Scientist: The target is the extradiol ring-cleavage dioxygenase LigAB LigA subunit domain-containing protein from Polyangiaceae.

Target sequence: MTKPIPSARLIEFLDRVDDREFTKRFHSTPSAVLKEYGLSKTEGTAIADAEYFKGSSRAEQENALRKMFTQVGLDPDEHAALLKKLADNYDPAW

Starting nanobody, numbered sequentially along the chain: QVQLQESGGGLVQAGGSLRLSCAASGNSDDTDRIGWYRQAPGKEREFVAAIARDGTTYYADSVKGRFTISRDNAKNTVYLQMNSLKPEDTAVYYCASGKKEYWGQGTQVTVSS

Structure prediction before any mutation:
Amino acid sequence: MTKPIPSARLIEFLDRVDDREFTKRFHSTPSAVLKEYGLSKTEGTAIADAEYFKGSSRAEQENALRKMFTQVGLDPDEHAALLKKLADNYDPAW
Amino acid sequence: QVQLQESGGGLVQAGGSLRLSCAASGNSDDTDRIGWYRQAPGKEREFVAAIARDGTTYYADSVKGRFTISRDNAKNTVYLQMNSLKPEDTAVYYCASGKKEYWGQGTQVTVSS
């Protein structure tokens, strides 16, 4: 299995997890926002699968984020600060 | 374009069971994941369970062990078997596509004590 290469604006998209107006817009029009950021179908699916863990324990949410990062070609250890930011904002954002 | 149709809701006593169905039609890319959500009066809609075409399942913690999601790919229909029902499971249940762009009309589930 070849290692996926993250889209150019993927990290920028994920880093906006604490922007309440942005996350509301993403949930209202997900396909439009994914297209706006040029995210792949694989990235869109990985993000959507992680959203199923809204309301889960912190440990399960972090595990879901590590899986999502791997699926999109982001090393969870190299991007630990972003992962923590996503986990801290998981339920309000997603 | 996707259309989703729920069925199987009703009134049941606590401890009882119901099976919901979600019949999906439309683009196969948009029906790869199908999920169930529920909304009780005055509360936010919450995730219940989802299933992918490859059989991978996802469950909210509140329903694990009591609800089972399954899929008949030939009929493009997703089922939610709800056992050990509690009054707190009372809600309108909706099925939705994985990106939550397409929603069914909802089916009422009422669990009496």

Colleague: Every structure and every effect on binding here is computed, not measured.

Scientist: What happens when the binder's lysine 100, in CDR3, goes to arginine?

Colleague: Predicted affinity decreases sharply. Lys100 forms a salt bridge with the target's Glu51, but the mutant cannot be placed reliably on the target. Arginine keeps the positive charge, so that contact doesn't explain the loss. The starting design remains our template, the best so far.

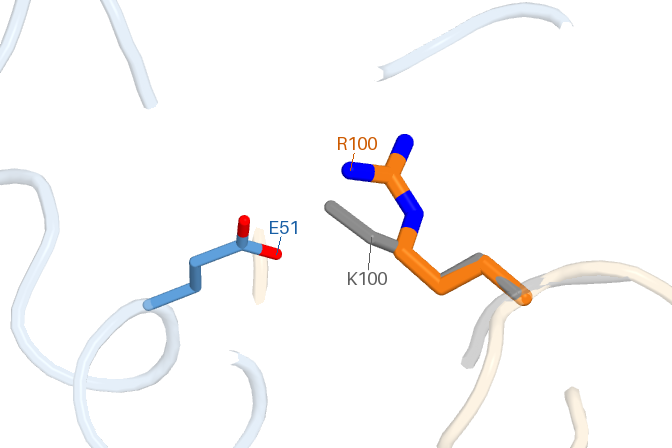
Lysine 100 to arginine, overlaid on the template's pose near Glu51, with the old side chain gray, the new one orange and target residues blue. In every panel, a dashed line is a polar contact in that particular model; the text counts only contacts that most of the models share.

Scientist: And arginine 33 to lysine in CDR1, together with lysine 100 to leucine?

Colleague: The calculation strongly disfavors the pair. The binder's Arg33 lies against the target's Thr45 and makes a salt bridge with its Asp49. Lysine has a shorter reach, and leucine at 100 has no charge to offer Glu51. No dependable pose emerges, and either swap could be responsible.

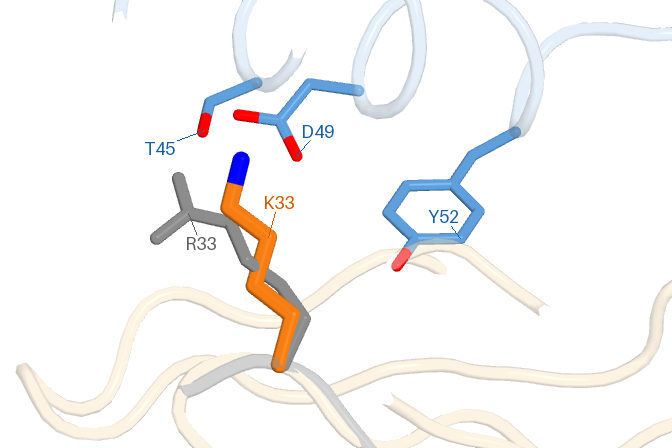
Arginine 33 to lysine, overlaid on the template's pose, with the target's Thr45, Asp49 and Tyr52.

Scientist: What about arginine 33 to methionine with tyrosine 58 to tryptophan, in CDR2?

Colleague: Predicted affinity is far lower. The binder's Tyr58 hydrogen-bonds to the target's Asp49 and rests against Asp49, Tyr52 and Phe53. Tryptophan lacks the hydroxyl and methionine lacks arginine's charge, so both swaps alter partners of Asp49. The binding mode becomes uncertain, and their effects can't be separated.

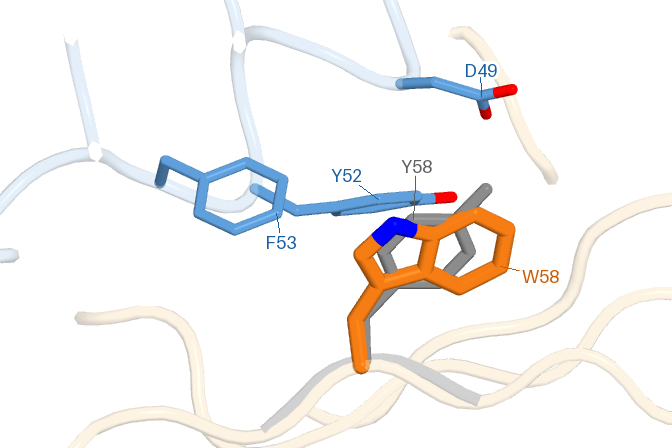
Tyrosine 58 to tryptophan, overlaid on the template's pose, with the target's Asp49, Tyr52 and Phe53.

Scientist: How does arginine 33 to isoleucine do alone?

Colleague: It is predicted to be very damaging, and leaves no trustworthy pose. Isoleucine could in principle lean on the target's Thr45, but it cannot pair with Asp49. That suggests hydrophobic contact is no substitute for the salt bridge.

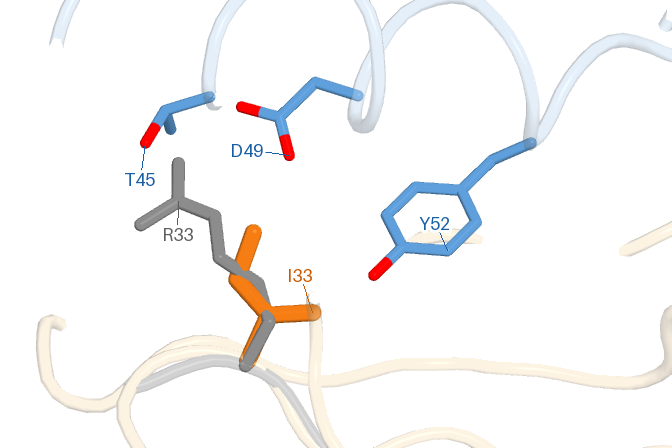
Arginine 33 to isoleucine, overlaid on the template's pose, with the target's Thr45, Asp49 and Tyr52.

Scientist: What do lysine 99 to leucine and glutamate 101 to aspartate do together in CDR3?

Colleague: Predicted affinity increases, and this mutant becomes the template. Lys99 only grazes the target's Pro30 and Ser31, whereas Leu99 settles against its Gly44, where the absence of a side chain leaves room on the helix. Asp101 hydrogen-bonds to the target's Ser31, as glutamate does, on a shorter arm. The gain comes despite the binder's Asp29 losing its salt bridge to the target's Lys41. Better packing is a plausible reason, but neither swap can take the credit alone.

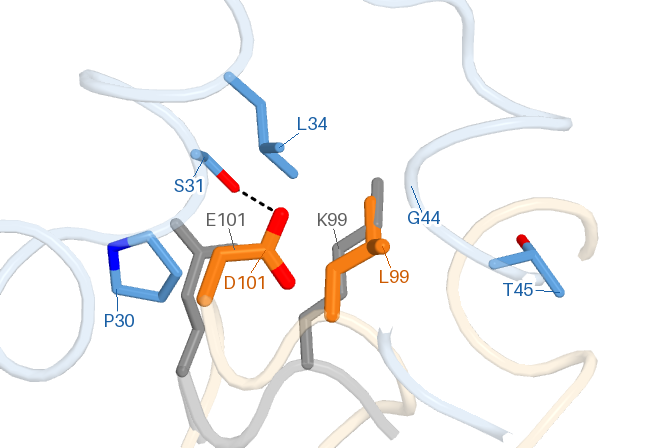
Lysine 99 to leucine and glutamate 101 to aspartate, with the target's Pro30, Ser31, Leu34, Gly44 and Thr45.

Scientist: On that template, what about alanine 50 to phenylalanine, in CDR2?

Colleague: A large drop in predicted affinity follows. The methyl group of Ala50 sits against the target's Tyr52, and with phenylalanine there is no convincing placement of the binder. The space beside that tyrosine is probably too tight for another ring.

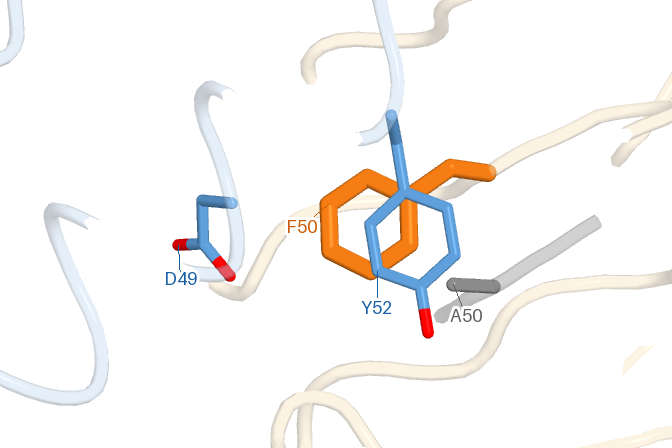
Alanine 50 to phenylalanine, with the target's Asp49 and Tyr52.

Scientist: And arginine 33 to tyrosine?

Colleague: The calculation disfavors it heavily. Tyrosine can donate a hydrogen bond, but it is neutral and rigid, while arginine can both lie along the target's Thr45 and bring a charge to Asp49. The pose is unresolved, which fits a need for that combination.

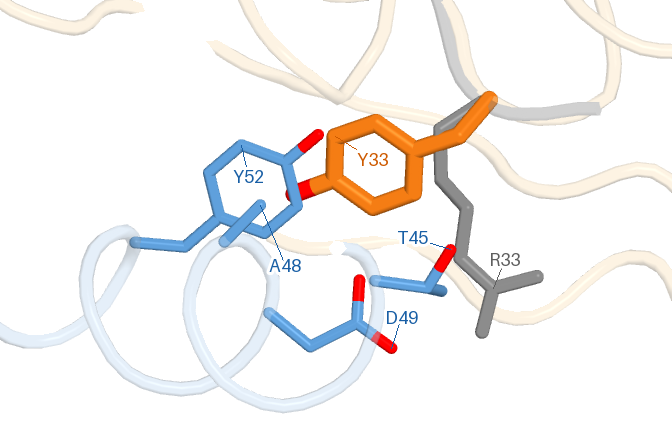
Arginine 33 to tyrosine, overlaid on the template's pose, with the target's Thr45, Ala48, Asp49 and Tyr52.

Scientist: Suppose arginine 33 goes to serine and leucine 99 to isoleucine.

Colleague: Predicted affinity falls a long way. Ser33 hydrogen-bonds to the target's Asp49, but the salt bridge and the contact with Thr45 are gone. Ile99 keeps leucine's contact with the target's Gly44 and also reaches Pro30 and Leu34, so broader packing doesn't guarantee a better design. The other swaps at 33 make the missing arginine the likelier cause, though this mutant can't establish that.

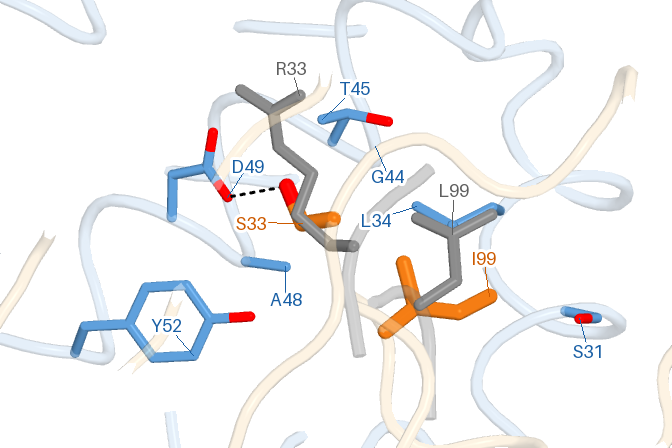
Leucine 99 to isoleucine and arginine 33 to serine, with target residues including Leu34, Gly44, Thr45 and Asp49.

Scientist: What does lysine 100 to arginine do on the current template?

Colleague: Here it is predicted to be advantageous, and it joins Leu99 and Asp101 in the template. Lys100 pairs with the target's Glu51 and touches its Trp94. Arg100 keeps the salt bridge, gives up the Trp94 contact, lies against the target's Ala48 and Tyr52, and hydrogen-bonds to the backbone of Ala48. Its flat guanidinium group suits this mix of bonding and packing. Since the same swap is strongly disfavored in the starting design, the new neighbors presumably help position it.

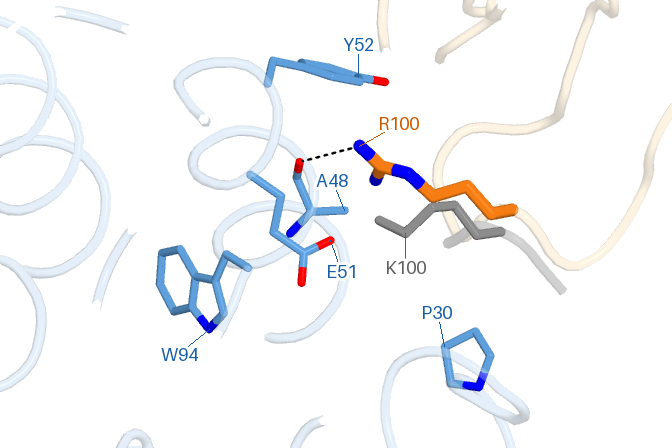
Lysine 100 to arginine, with the target's Pro30, Ala48, Glu51, Tyr52 and Trp94.

Scientist: How about aspartate 101 to leucine?

Colleague: Predicted affinity is much lower. Asp101 hydrogen-bonds to the target's Ser31, which leucine merely brushes. The binder also shifts, and its Arg100 loses both the bond to the target's Ala48 backbone and the contact with Tyr52. The aspartate seems to hold the loop where its neighbor can engage.

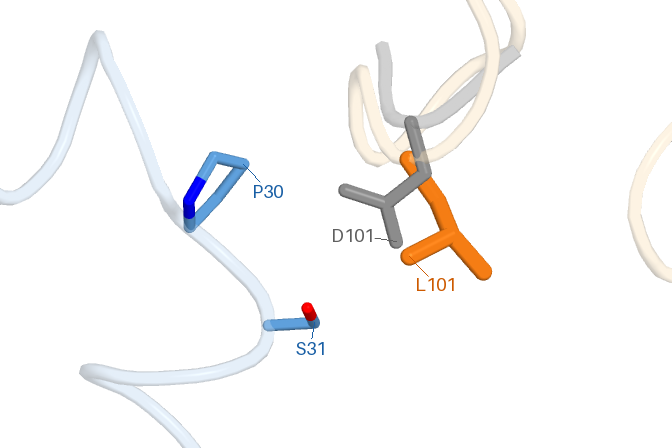
Aspartate 101 to leucine, with the target's Pro30 and Ser31.

Scientist: And alanine 50 to glycine?

Colleague: That is predicted to be severely damaging, with no credible pose. Glycine removes the methyl group that meets the target's Tyr52 and makes the backbone more flexible. Taken with phenylalanine, it suggests this position needs a side chain, but a small one.

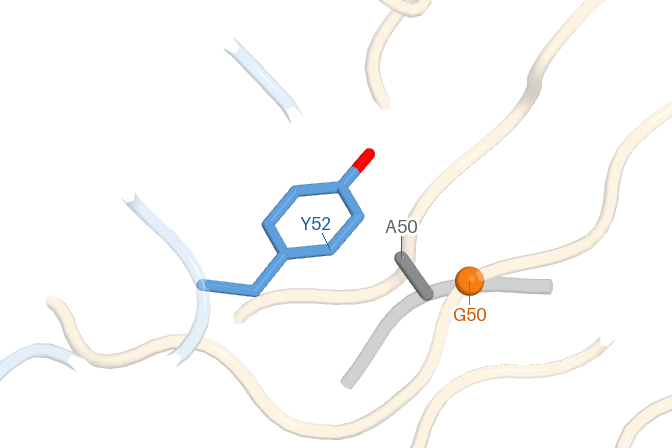
Alanine 50 to glycine, with the target's Tyr52.

Scientist: What about aspartate 29 to phenylalanine in CDR1, plus glycine 98 to lysine in CDR3?

Colleague: The calculation goes strongly against this mutant and cannot settle on a binding mode. In the template, Asp29 makes only glancing contact with the target's Lys41, as Gly98 does with its Ala48 and Tyr52. Lysine might crowd that helix, or phenylalanine might remove a useful negative charge, but such faint contacts don't identify the cause.

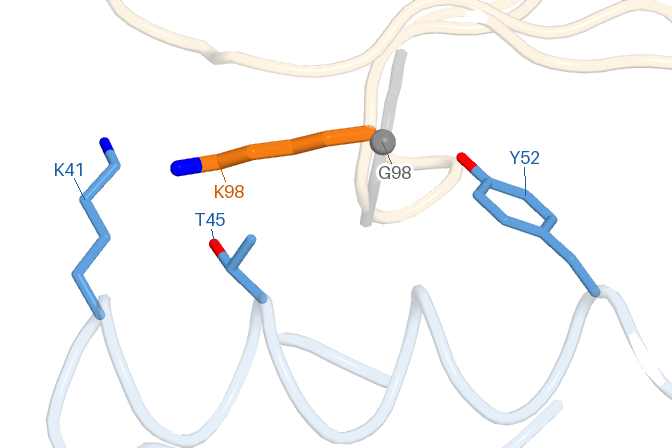
Glycine 98 to lysine, overlaid on the template's pose, with the target's Lys41, Thr45 and Tyr52.

Scientist: How does aspartate 101 to serine fare?

Colleague: Predicted affinity decreases steeply, and the binder's position becomes uncertain. Serine can form hydrogen bonds, but it is shorter than aspartate and uncharged. Being polar is apparently not enough, and the target's Ser31 may need a carboxylate as its partner.

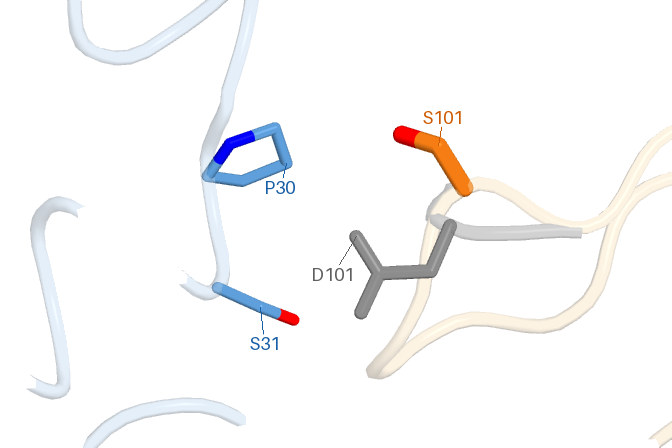
Aspartate 101 to serine, overlaid on the template's pose, with the target's Pro30 and Ser31.

Scientist: What happens with aspartate 30 to glutamine, in CDR1?

Colleague: Predicted affinity is higher, so the swap enters the template. Asp30 has a salt bridge with the target's Lys41, while Gln30 gives that up and only skims the target's Ser31. The local contacts don't explain the gain. Elsewhere, the binder's framework residues Tyr37 and Arg45, along with Arg100, come to rest against Trp94, in a loop at the target's C-terminus. The benefit may come indirectly from covering that large ring.

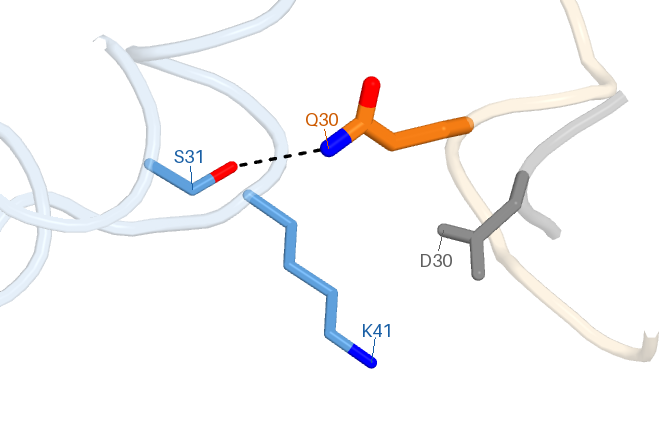
Aspartate 30 to glutamine, with the target's Ser31 and Lys41.

Scientist: And tyrosine 58 to leucine?

Colleague: It is strongly disfavored by the calculation, which finds no reliable pose. Leucine is hydrophobic, but it has neither a hydroxyl for the target's Asp49 nor a flat ring for its Tyr52 and Phe53. Tyrosine probably suits this spot because it supplies both.

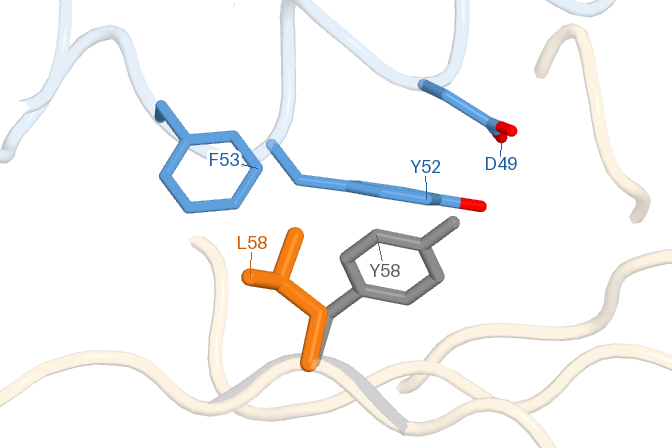
Tyrosine 58 to leucine, overlaid on the template's pose, with the target's Asp49, Tyr52 and Phe53.

Scientist: What about arginine 100 to tryptophan with aspartate 101 to isoleucine?

Colleague: Together they are predicted to be highly damaging. In this template, Arg100 pairs with the target's Glu51, bonds to its Ala48 backbone and lies against Ala48 and Trp94. Asp101 rests on the target's Pro30 and bonds to both the side chain and backbone of Ser31. The swaps replace these charged anchors with hydrophobic bulk, and no clear pose survives. How much each contributes is unknown.

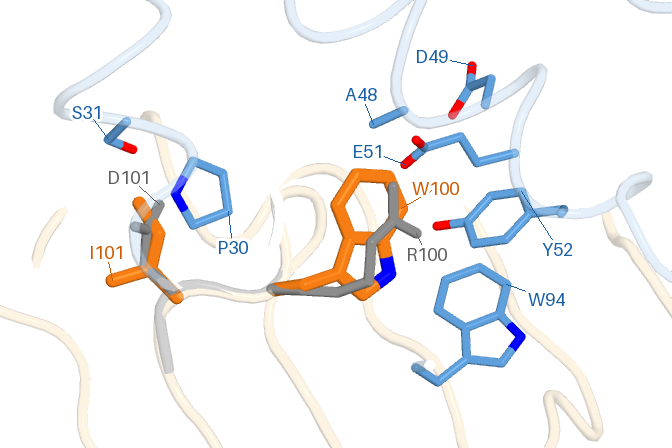
Arginine 100 to tryptophan and aspartate 101 to isoleucine, overlaid on the template's pose, with target residues including Ser31, Ala48, Glu51 and Trp94.

Scientist: What does leucine 99 to glycine do?

Colleague: Predicted affinity drops greatly. Leu99 now nestles against the target's Leu34, and without that side chain the binder has no well-defined placement. Lost hydrophobic contact and a floppier CDR3 could both contribute.

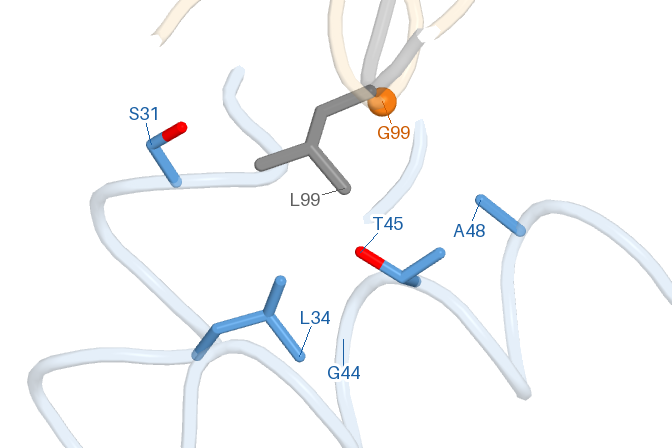
Leucine 99 to glycine, overlaid on the template's pose, with the target's Ser31, Leu34, Gly44, Thr45 and Ala48.

Scientist: And arginine 100 to glycine?

Colleague: Predicted affinity ends up far below the template's. Gly100 just grazes the target's Pro30, and the arginine's links to Glu51, Ala48 and Trp94 all disappear. That side chain appears to be a major part of the interface.

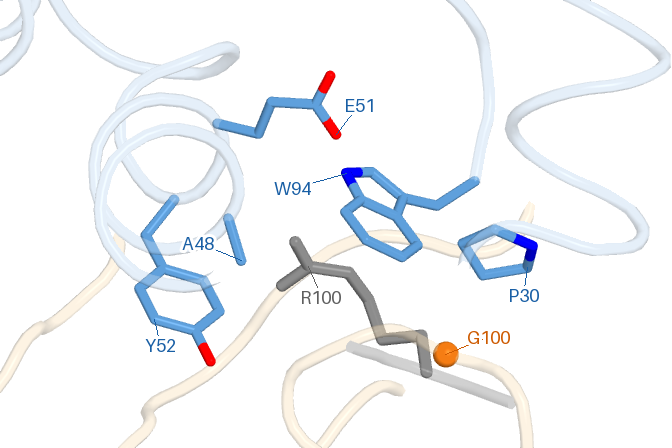
Arginine 100 to glycine, with the target's Pro30, Ala48, Glu51, Tyr52 and Trp94.

Scientist: Which design is best overall?

Colleague: The one carrying aspartate 30 to glutamine, lysine 99 to leucine, lysine 100 to arginine and glutamate 101 to aspartate. Its interface is modelled with confidence, and its predicted affinity is far higher than the starting design's.

Final sequence: QVQLQESGGGLVQAGGSLRLSCAASGNSDQTDRIGWYRQAPGKEREFVAAIARDGTTYYADSVKGRFTISRDNAKNTVYLQMNSLKPEDTAVYYCASGLRDYWGQGTQVTVSS

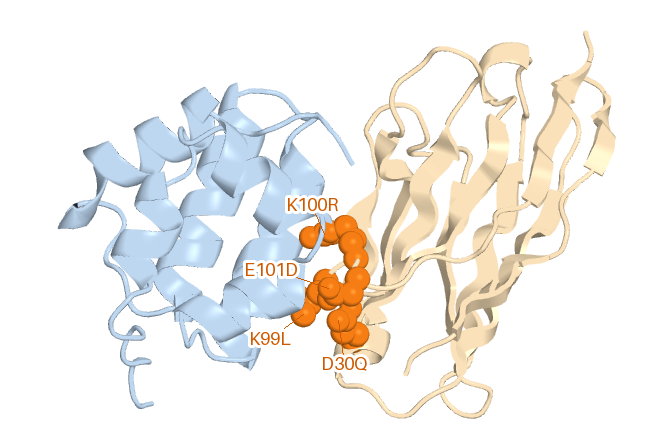
The whole final complex, with the target pale blue, the binder pale orange and the side chains that differ from the start as orange spheres.

Scientist: So what does this target want from a binder?

Colleague: The predictions favor positive charges reaching the target's acidic helix residues: Arg33 for Asp49, and Arg100 for Glu51, though arginine beats lysine at 100 only once Leu99 and Asp101 flank it. They favor leucine at 99 against the target's Leu34, and a carboxylate at 101 for its Ser31. Around the target's Tyr52, they favor a small alanine at 50 and a tyrosine at 58 that also bonds to Asp49.

The binder's framework takes part too, with Phe47 against the target's Tyr52 and Trp94, and Tyr37 and Arg45 against Trp94. Neutral glutamine is preferred to aspartate at 30, and in the final model the binder's Asp29 again pairs with the target's Lys41. The binder's Asp61 sits near the target's like-charged Glu60, but no mutant tests whether that matters.

The predictions argue against removing the charge at 33, 100 or 101, putting glycine at 50, 99 or 100, crowding position 50 with a ring, or trading Tyr58 for an aliphatic side chain.